# Editing a nanobody against a Bradyrhizobium proteic killer suppression protein

Target sequence: MIRNFKGKFAEPILQGRRVPKGFPANLAKVARRKLIMVDAATFLEALNSPPGNRLEALRGDLAGKHSIRINDQWRVVFRWTDAGPEDVEMIDYH

Starting nanobody (VHH): QVQLVESGGGLVRPGGSLRLSCAASGSIFRFHSMGWYRQAPGKQRELVARIYIDGFEVYADSVKGRFTISRDNAKNAVYLQMNSLKPEDTAVYYCNAFQFFGGAKDYWGQGTQVTVSS

This is the structural model for those sequences.
């Protein structure tokens, strides 16, 4: 289960609340589905499926984090820990 | 202090049904989500079903169409109707509740044994 969030978007979208300003409203359903996958995952490699997630270990300033794709532009980014996913956020990755 | 009290586990034949119940005591909060996990011997604990405060339901692929989660927000209770039970469903089933109020906090029940055997 997700332990905490970063940024403005992920928590309201996971809870089914109003889509925050600055996040594309037309992506809210897909984004919520991806957040639920992260919330439900019991181990990191479970997020390799479905293949469209394109689970990726991140580098540089985001080293130690992973991402799955919402679309070609937006990703769910998180740190995987033994207690669950941490610092879960949605980032515009273009 | 919040406690989750589970009931409804037991021994059942393949194809049978069970209804699991879980109620939270000592809480006035509505949980962000409530759910059921299971753990078979030698395996990792896995999600079975989860229901969010807005009623959105999530199921593991292995139980879709056979299990139904529901919640009663007035009672802080969650239920799992398990139909068409298979030997592979044999596990300890754990109730879970989660909230962000006062920091991220999850609560777990002690577990209830479900055994599906001929």
């Amino acid at each position: 289960m997700i332990r905490n969030f970063k940024g403005k978007f992920a928590e309201p979208i996971l809870q089914g609340r109003r889509v925050p300003k600055g996040f594309p409203a037309n992506l809210a359903k897909v984004a919520r589905r991806k957040l639920i996958m992260v919330d439900a995952a019991t181990f990191l490699e479970a997020l390799n499926s479905p293949p469209g997630n394109r689970l990726e270990a991140l580098r540089g300033d985001l080293a130690g984090k992973h991402s799955i794709r919402i679309n070609d532009q937006w990703r769910v980014v998180f740190r995987w820990t033994d207690a669950g996913p941490e610092d879960v956020e949605m980032i515009d990755y273009h | 202090q919040v406690q989750l009290v589970e009931s409804g586990g037991g021994l059942v034949r393949p194809g049978g049904s069970l209804r699991l119940s879980c109620a939270a005591s000592g809480s006035i909060f509505r949980f962000h989500s409530m759910g059921w996990y299971r753990q078979a011997p030698g395996k990792q604990r896995e999600l079975v079903a989860r229901i969010y405060i807005d009623g959105f339901e999530v199921y593991a692929d292995s139980v879709k169409g056979r299990f139904t989660i529901s919640r009663d927000n007035a009672k802080n209770a969650v239920y799992l109707q398990m139909n068409s039970l298979k030997p592979e469903d044999t596990a300890v089933y754990y109730c879970n509740a989660f909230q962000f109020f006062g920091g991220a906090k999850d609560y777990w029940g002690q577990g209830t044994q479900v055994t599906v055997s001929s």

The site on the target combined the N-terminus (Met1, Arg3, Phe5) with helical residues Leu14, Gln15, Arg32, Ile36, Asp39 and Ala40. Numbering is sequential along each chain, not by an antibody scheme. No binding was measured, and every structure and effect here is a prediction.

Edits are always to the binder. Each candidate was built on the best design so far, called the reference, and compared with it.

## Candidate 1: D54L, F98Y, D106N

In CDR2, Asp54 formed a salt bridge with target Arg32. In CDR3, Phe98 and Asp106 lay against target Met1, and Asp106 also paired with target Arg3.

The variant was predicted to associate less readily and was dropped. It gave no reliable pose, though removing both salt-bridging carboxylates was a plausible cost.

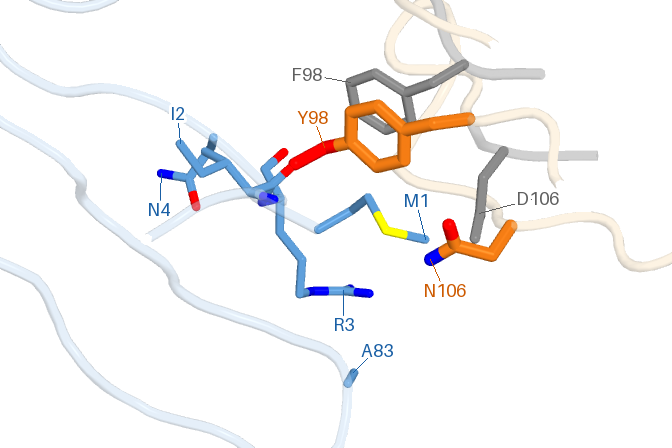
F98Y and D106N near target Met1 and Arg3, with old side chains gray, new ones orange and target residues blue. Throughout, dashed lines are the polar contacts of just the one model drawn; the text goes by what most predictions agree on, which may be fewer bonds.

## Candidate 2: Y52K, F56Y

Both sites are in CDR2. Tyr52 touched target Leu14 and Ile36 and hydrogen-bonded to Asp39, while Phe56 rested on target Arg32 and Ile36.

After these edits, the binder was expected to bind much more loosely. Its placement was uncertain, but lysine may have suited the hydrophobic patch beside Arg32 poorly.

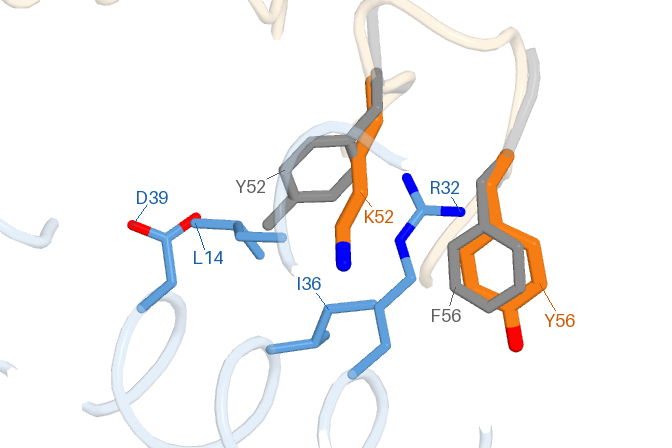
Y52K and F56Y overlaid on the earlier pose, near target Leu14, Arg32, Ile36 and Asp39.

## Candidate 3: R50N, A104R

Arg50 in CDR2 grazed target Met1 and Asp39, and Ala104 in CDR3 sat against target Arg3.

The predicted verdict was unfavorable. With no dependable pose, repulsion between the new arginine and Arg3 was only a guess.

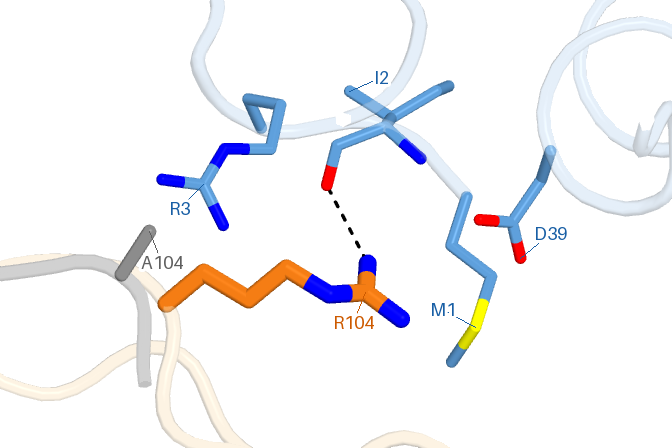
A104R near target Met1, Ile2 and Arg3.

## Candidate 4: H32Y, F98R

His32 in CDR1 contacted target Gln15, and Phe98 lay on target Met1.

This variant was predicted to associate more readily and became the reference. Tyr32 made no lasting contact. Arg98 kept Met1, hydrogen-bonded to the target's Ile2 backbone and formed a salt bridge with Asp39, which lost its bond to binder Tyr52. Binder Ala104 also gained a backbone hydrogen bond to Arg3. The new charge pair probably helped, although the edits came together.

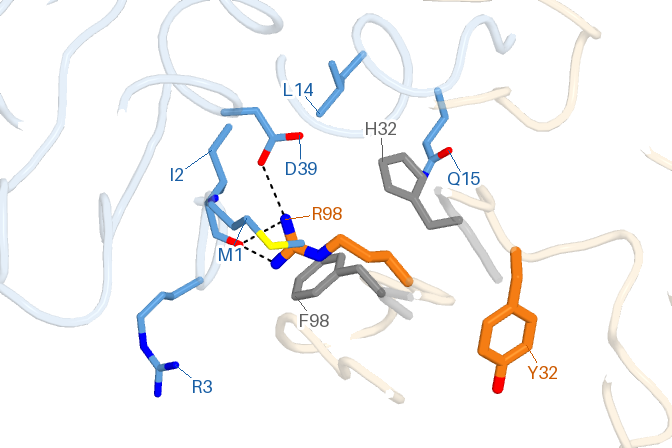
F98R and H32Y with target Met1, Ile2, Gln15 and Asp39.

## Candidate 5: F100L, A104L

Phe100 in CDR3 covered target Phe5, Glu11, Leu14 and Gln15. Ala104 touched target Arg3 and bonded to its backbone.

With both leucines, predicted binding was far looser. No trustworthy pose emerged to show which was responsible.

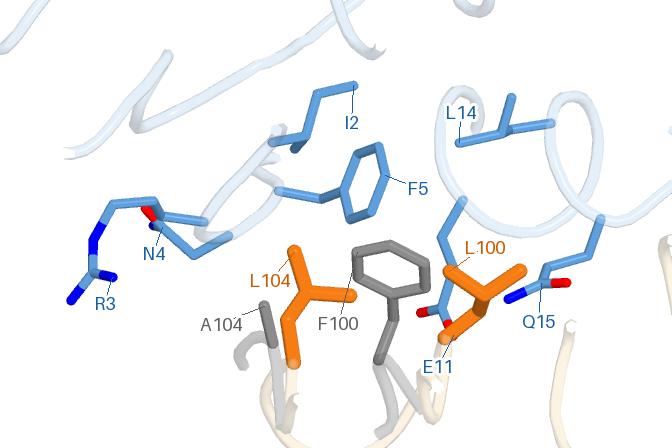
F100L and A104L overlaid on the earlier pose, near target Arg3, Phe5 and Leu14.

## Candidate 6: D54R, D106Y

Asp54 paired with target Arg32, whereas Asp106 now only brushed target Met1.

The computed verdict was strongly unfavorable. The pose was unresolved, but turning a salt bridge into two facing positive charges was a likely cause.

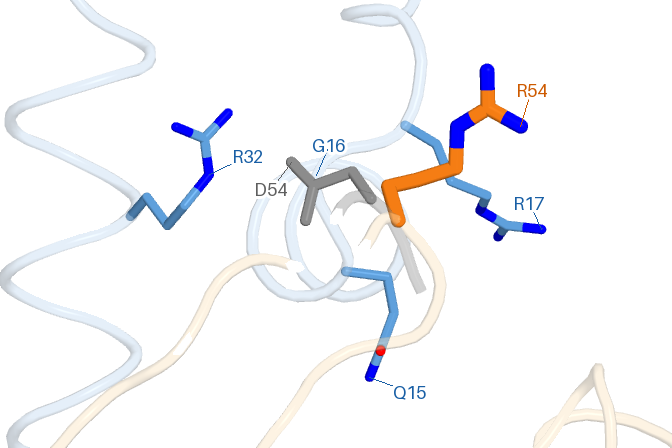
D54R near target Arg17 and Arg32.

## Candidate 7: F56R, F100L

Phe56 leaned on target Arg32 and Ile36, and Phe100 on target Phe5, Glu11, Leu14 and Gln15.

The variant was predicted to associate far less readily and could not be placed reliably. Losing two rings and putting another positive charge by Arg32 could both have hurt.

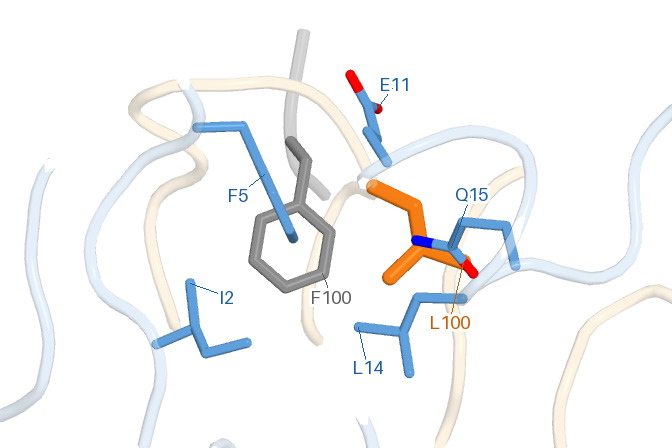
F100L overlaid on the earlier pose, near target Phe5, Glu11, Leu14 and Gln15.

## Candidate 8: R98F, F100Y

Arg98 engaged target Met1, Ile2 and Asp39, while Phe100 covered the patch around target Phe5.

After these edits, the binder was predicted to bind more loosely. Tyr100 kept the old ring's partners, but Phe98 retained only Met1. Binder Arg50 and Tyr52 took over Asp39, apparently without fully replacing Arg98.

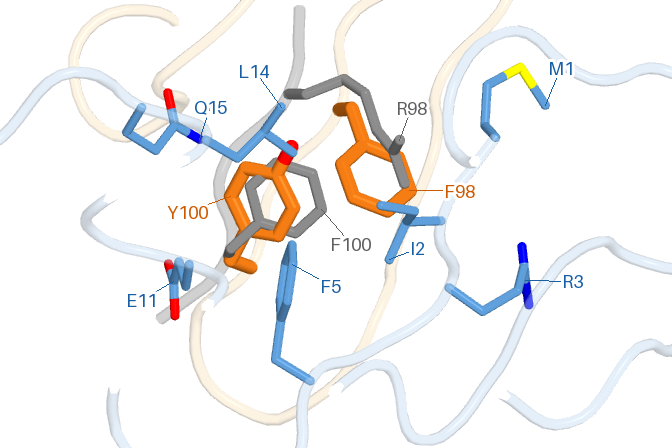
F100Y and R98F with target Met1, Ile2, Phe5 and Gln15.

## Candidate 9: I53R, R98F, F100L

Ile53 in CDR2 skimmed target Gln15 and Arg17. Arg98 bridged to target Asp39, and Phe100 lay by target Phe5.

The predicted verdict was heavily unfavorable, with no credible pose. Every Leu100 variant had fared very poorly, though always alongside other edits.

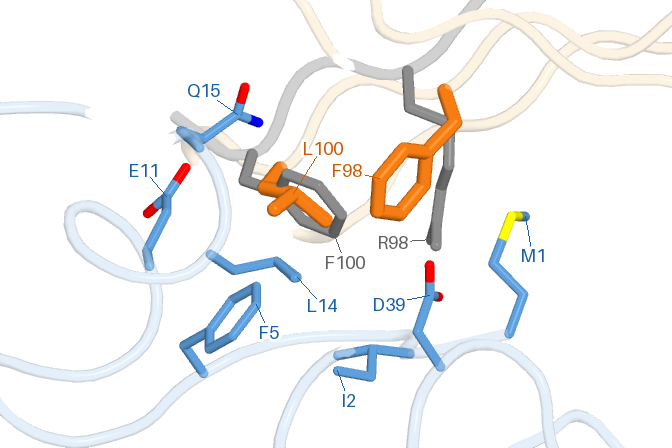
F100L and R98F near target Met1, Phe5 and Asp39.

## Candidate 10: F101K

Phe101 in CDR3 made only glancing contact with target Glu11 and Arg17.

The variant was predicted to associate more readily and became the reference. Lys101 had no steady partner, so the contacts did not explain the gain.

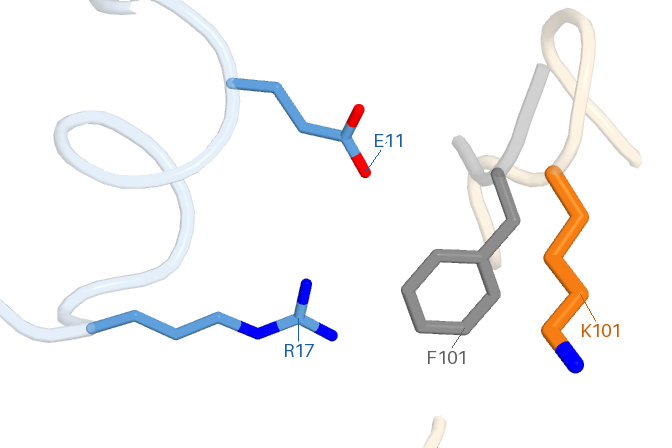
F101K near target Glu11 and Arg17.

## Candidate 11: F56E, A104Y

Phe56 covered target Arg32 and Ile36, and Ala104 met target Arg3 through packing and a backbone bond.

After this pair, modelled binding was much looser. Glu56 touched Arg32 without a salt bridge and lost Ile36. Tyr104 reached target Asn4 but lost the backbone bond. Either loss could have mattered.

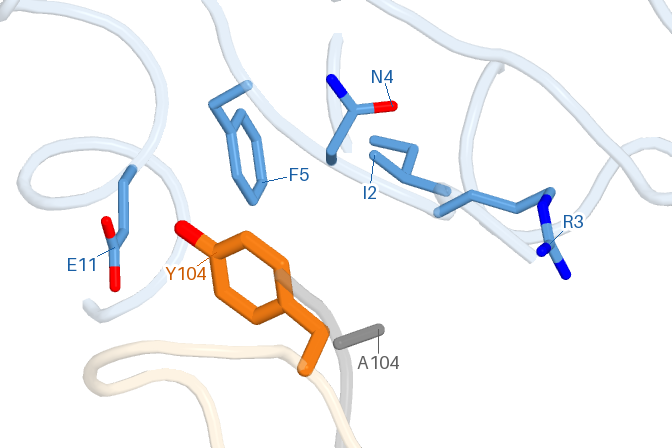
A104Y near target Arg3, Asn4 and Phe5.

## Candidate 12: S33D, Y52I

Ser33 in CDR1 lay just within reach of target Gln15, and Tyr52 rested on target Leu14.

The computed verdict was sharply unfavorable. The binder shifted, with Ile52 on target Ile36 and Asp33 paired with Arg32. Binder Asp54 lost that arginine and Phe56 lost both its partners, so the new salt bridge seemingly came at the expense of the CDR2 fit.

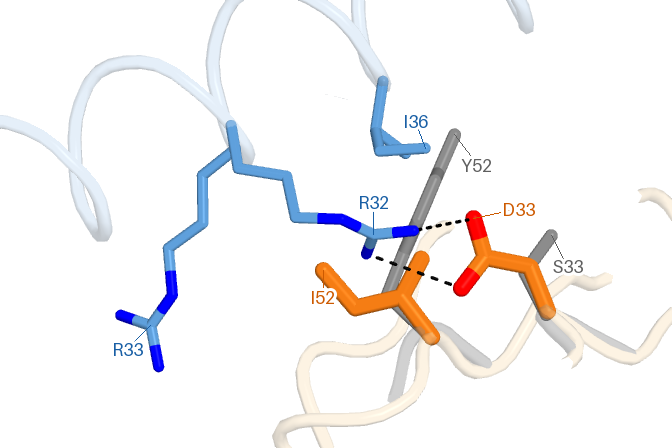
Y52I and S33D near target Arg32 and Ile36, with the old binder overlaid on the new pose.

## Candidate 13: D54F

Asp54 supplied the salt bridge to target Arg32.

This variant was predicted to associate much less readily. It had no convincing pose, but the lone edit showed that position 54 mattered. Together with the leucine and arginine variants, it suggested a need for negative charge there.

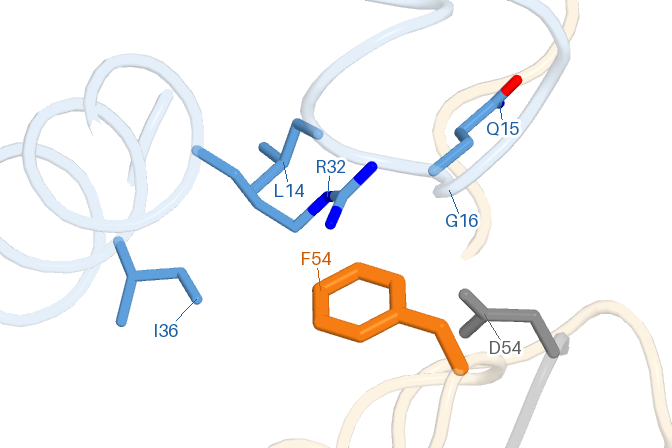
D54F near target Gly16 and Arg32.

## Candidate 14: V58Y, F100T

Val58 in CDR2 touched target Ile36. Phe100, in the current reference, contacted target Ile2, Phe5 and Glu11.

After these edits, the binder was expected to bind far tighter, and it became the reference. Tyr58 stayed on Ile36, perhaps covering it better. Thr100 met target Gln15 and hydrogen-bonded through its backbone to Arg17. Binder Ser33 and Tyr52 also engaged Gln15, while Ala104 lost its backbone bond. A small polar residue may have let CDR3 settle differently, but neither edit was tested alone.

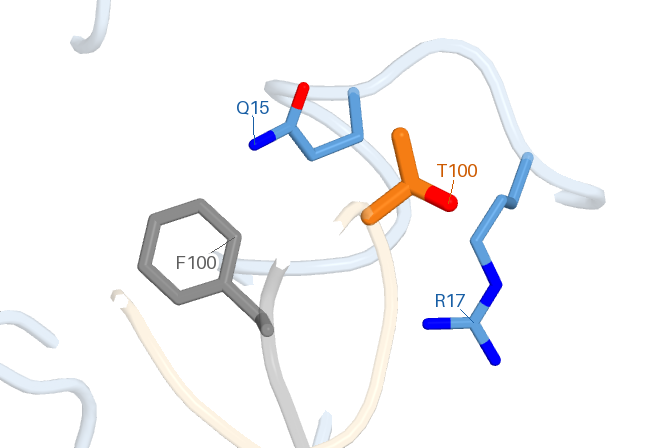
F100T near target Gln15 and Arg17, with the old binder overlaid on the new pose.

## Candidate 15: R98H

Arg98 still touched target Met1, bonded to the Ile2 backbone and paired with Asp39.

The predicted verdict was strongly unfavorable. His98 kept the first two interactions but lost the salt bridge, and binder Ser33 and Tyr52 let go of Gln15. Histidine was probably too short and too weakly charged to serve Asp39.

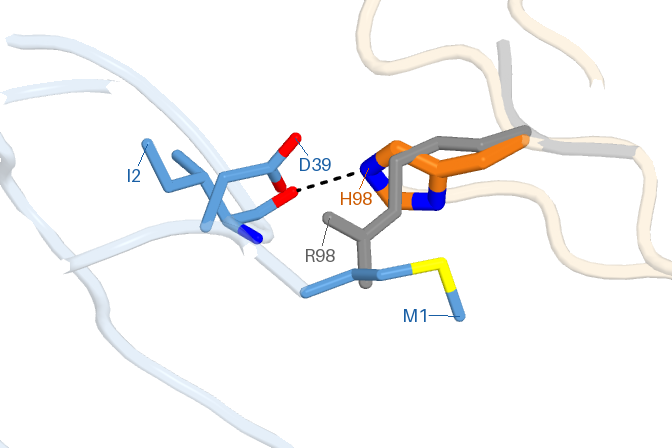
R98H near target Met1, Ile2 and Asp39, with the old binder overlaid on the new pose.

## Candidate 16: T100S, K101F, A104P

Thr100 contacted target Gln15 and Arg17, Lys101 now pressed against the like-charged Arg17, and Ala104 touched target Arg3.

The variant was predicted to associate more readily and became the reference. Ser100 added a hydrogen bond to Gln15, Phe101 lay on Arg17 without repulsion, and Pro104 spread over target Arg3, Asn4 and Phe5. Together these apparently outweighed lost hydrogen bonds from binder Arg98 to Ile2 and Gln99 to Gln15.

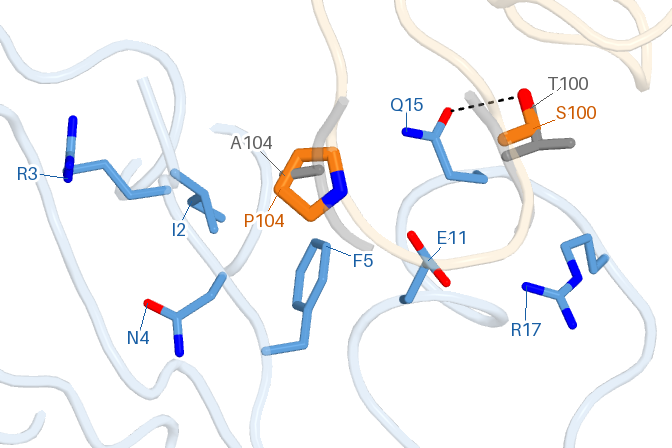
A104P and T100S with target Arg3, Asn4, Phe5, Gln15 and Arg17.

## What the predictions favor

Candidate 16 was the best overall, with much stronger predicted binding than the start. It carried H32Y, V58Y, F98R, F100S and A104P, with Phe101 restored.

Final sequence: QVQLVESGGGLVRPGGSLRLSCAASGSIFRFYSMGWYRQAPGKQRELVARIYIDGFEYYADSVKGRFTISRDNAKNAVYLQMNSLKPEDTAVYYCNARQSFGGPKDYWGQGTQVTVSS

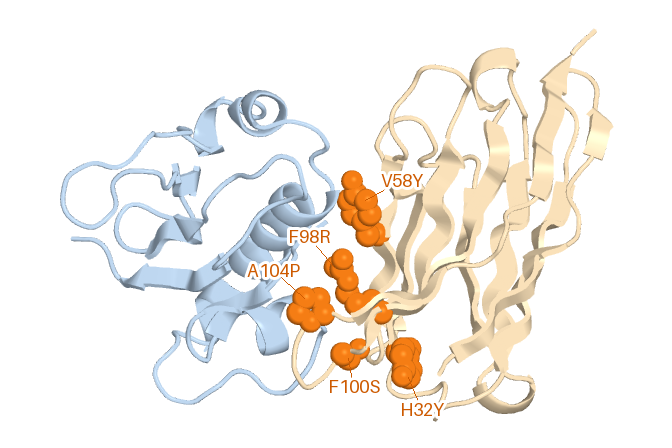
The final complex, with the target pale blue, the binder pale orange and side chains that differ from the start as orange spheres.

The predictions favor two charge pairs, each supported by a single edit: binder Asp54 with target Arg32, and binder Arg98 with target Asp39. They also favor aromatic rings at binder positions 52, 56 and 58 around target Ile36, a small hydroxyl side chain at 100 for Gln15, and a compact residue at 104 against the target's N-terminal stretch. That evidence came from combined edits and is less certain.

They argue against giving up either salt bridge, charging positions 52 or 56, leucine at 100 and bulk at 104. Positive charge near the target's arginines generally looks risky, although position 101 appeared to depend on how CDR3 sat.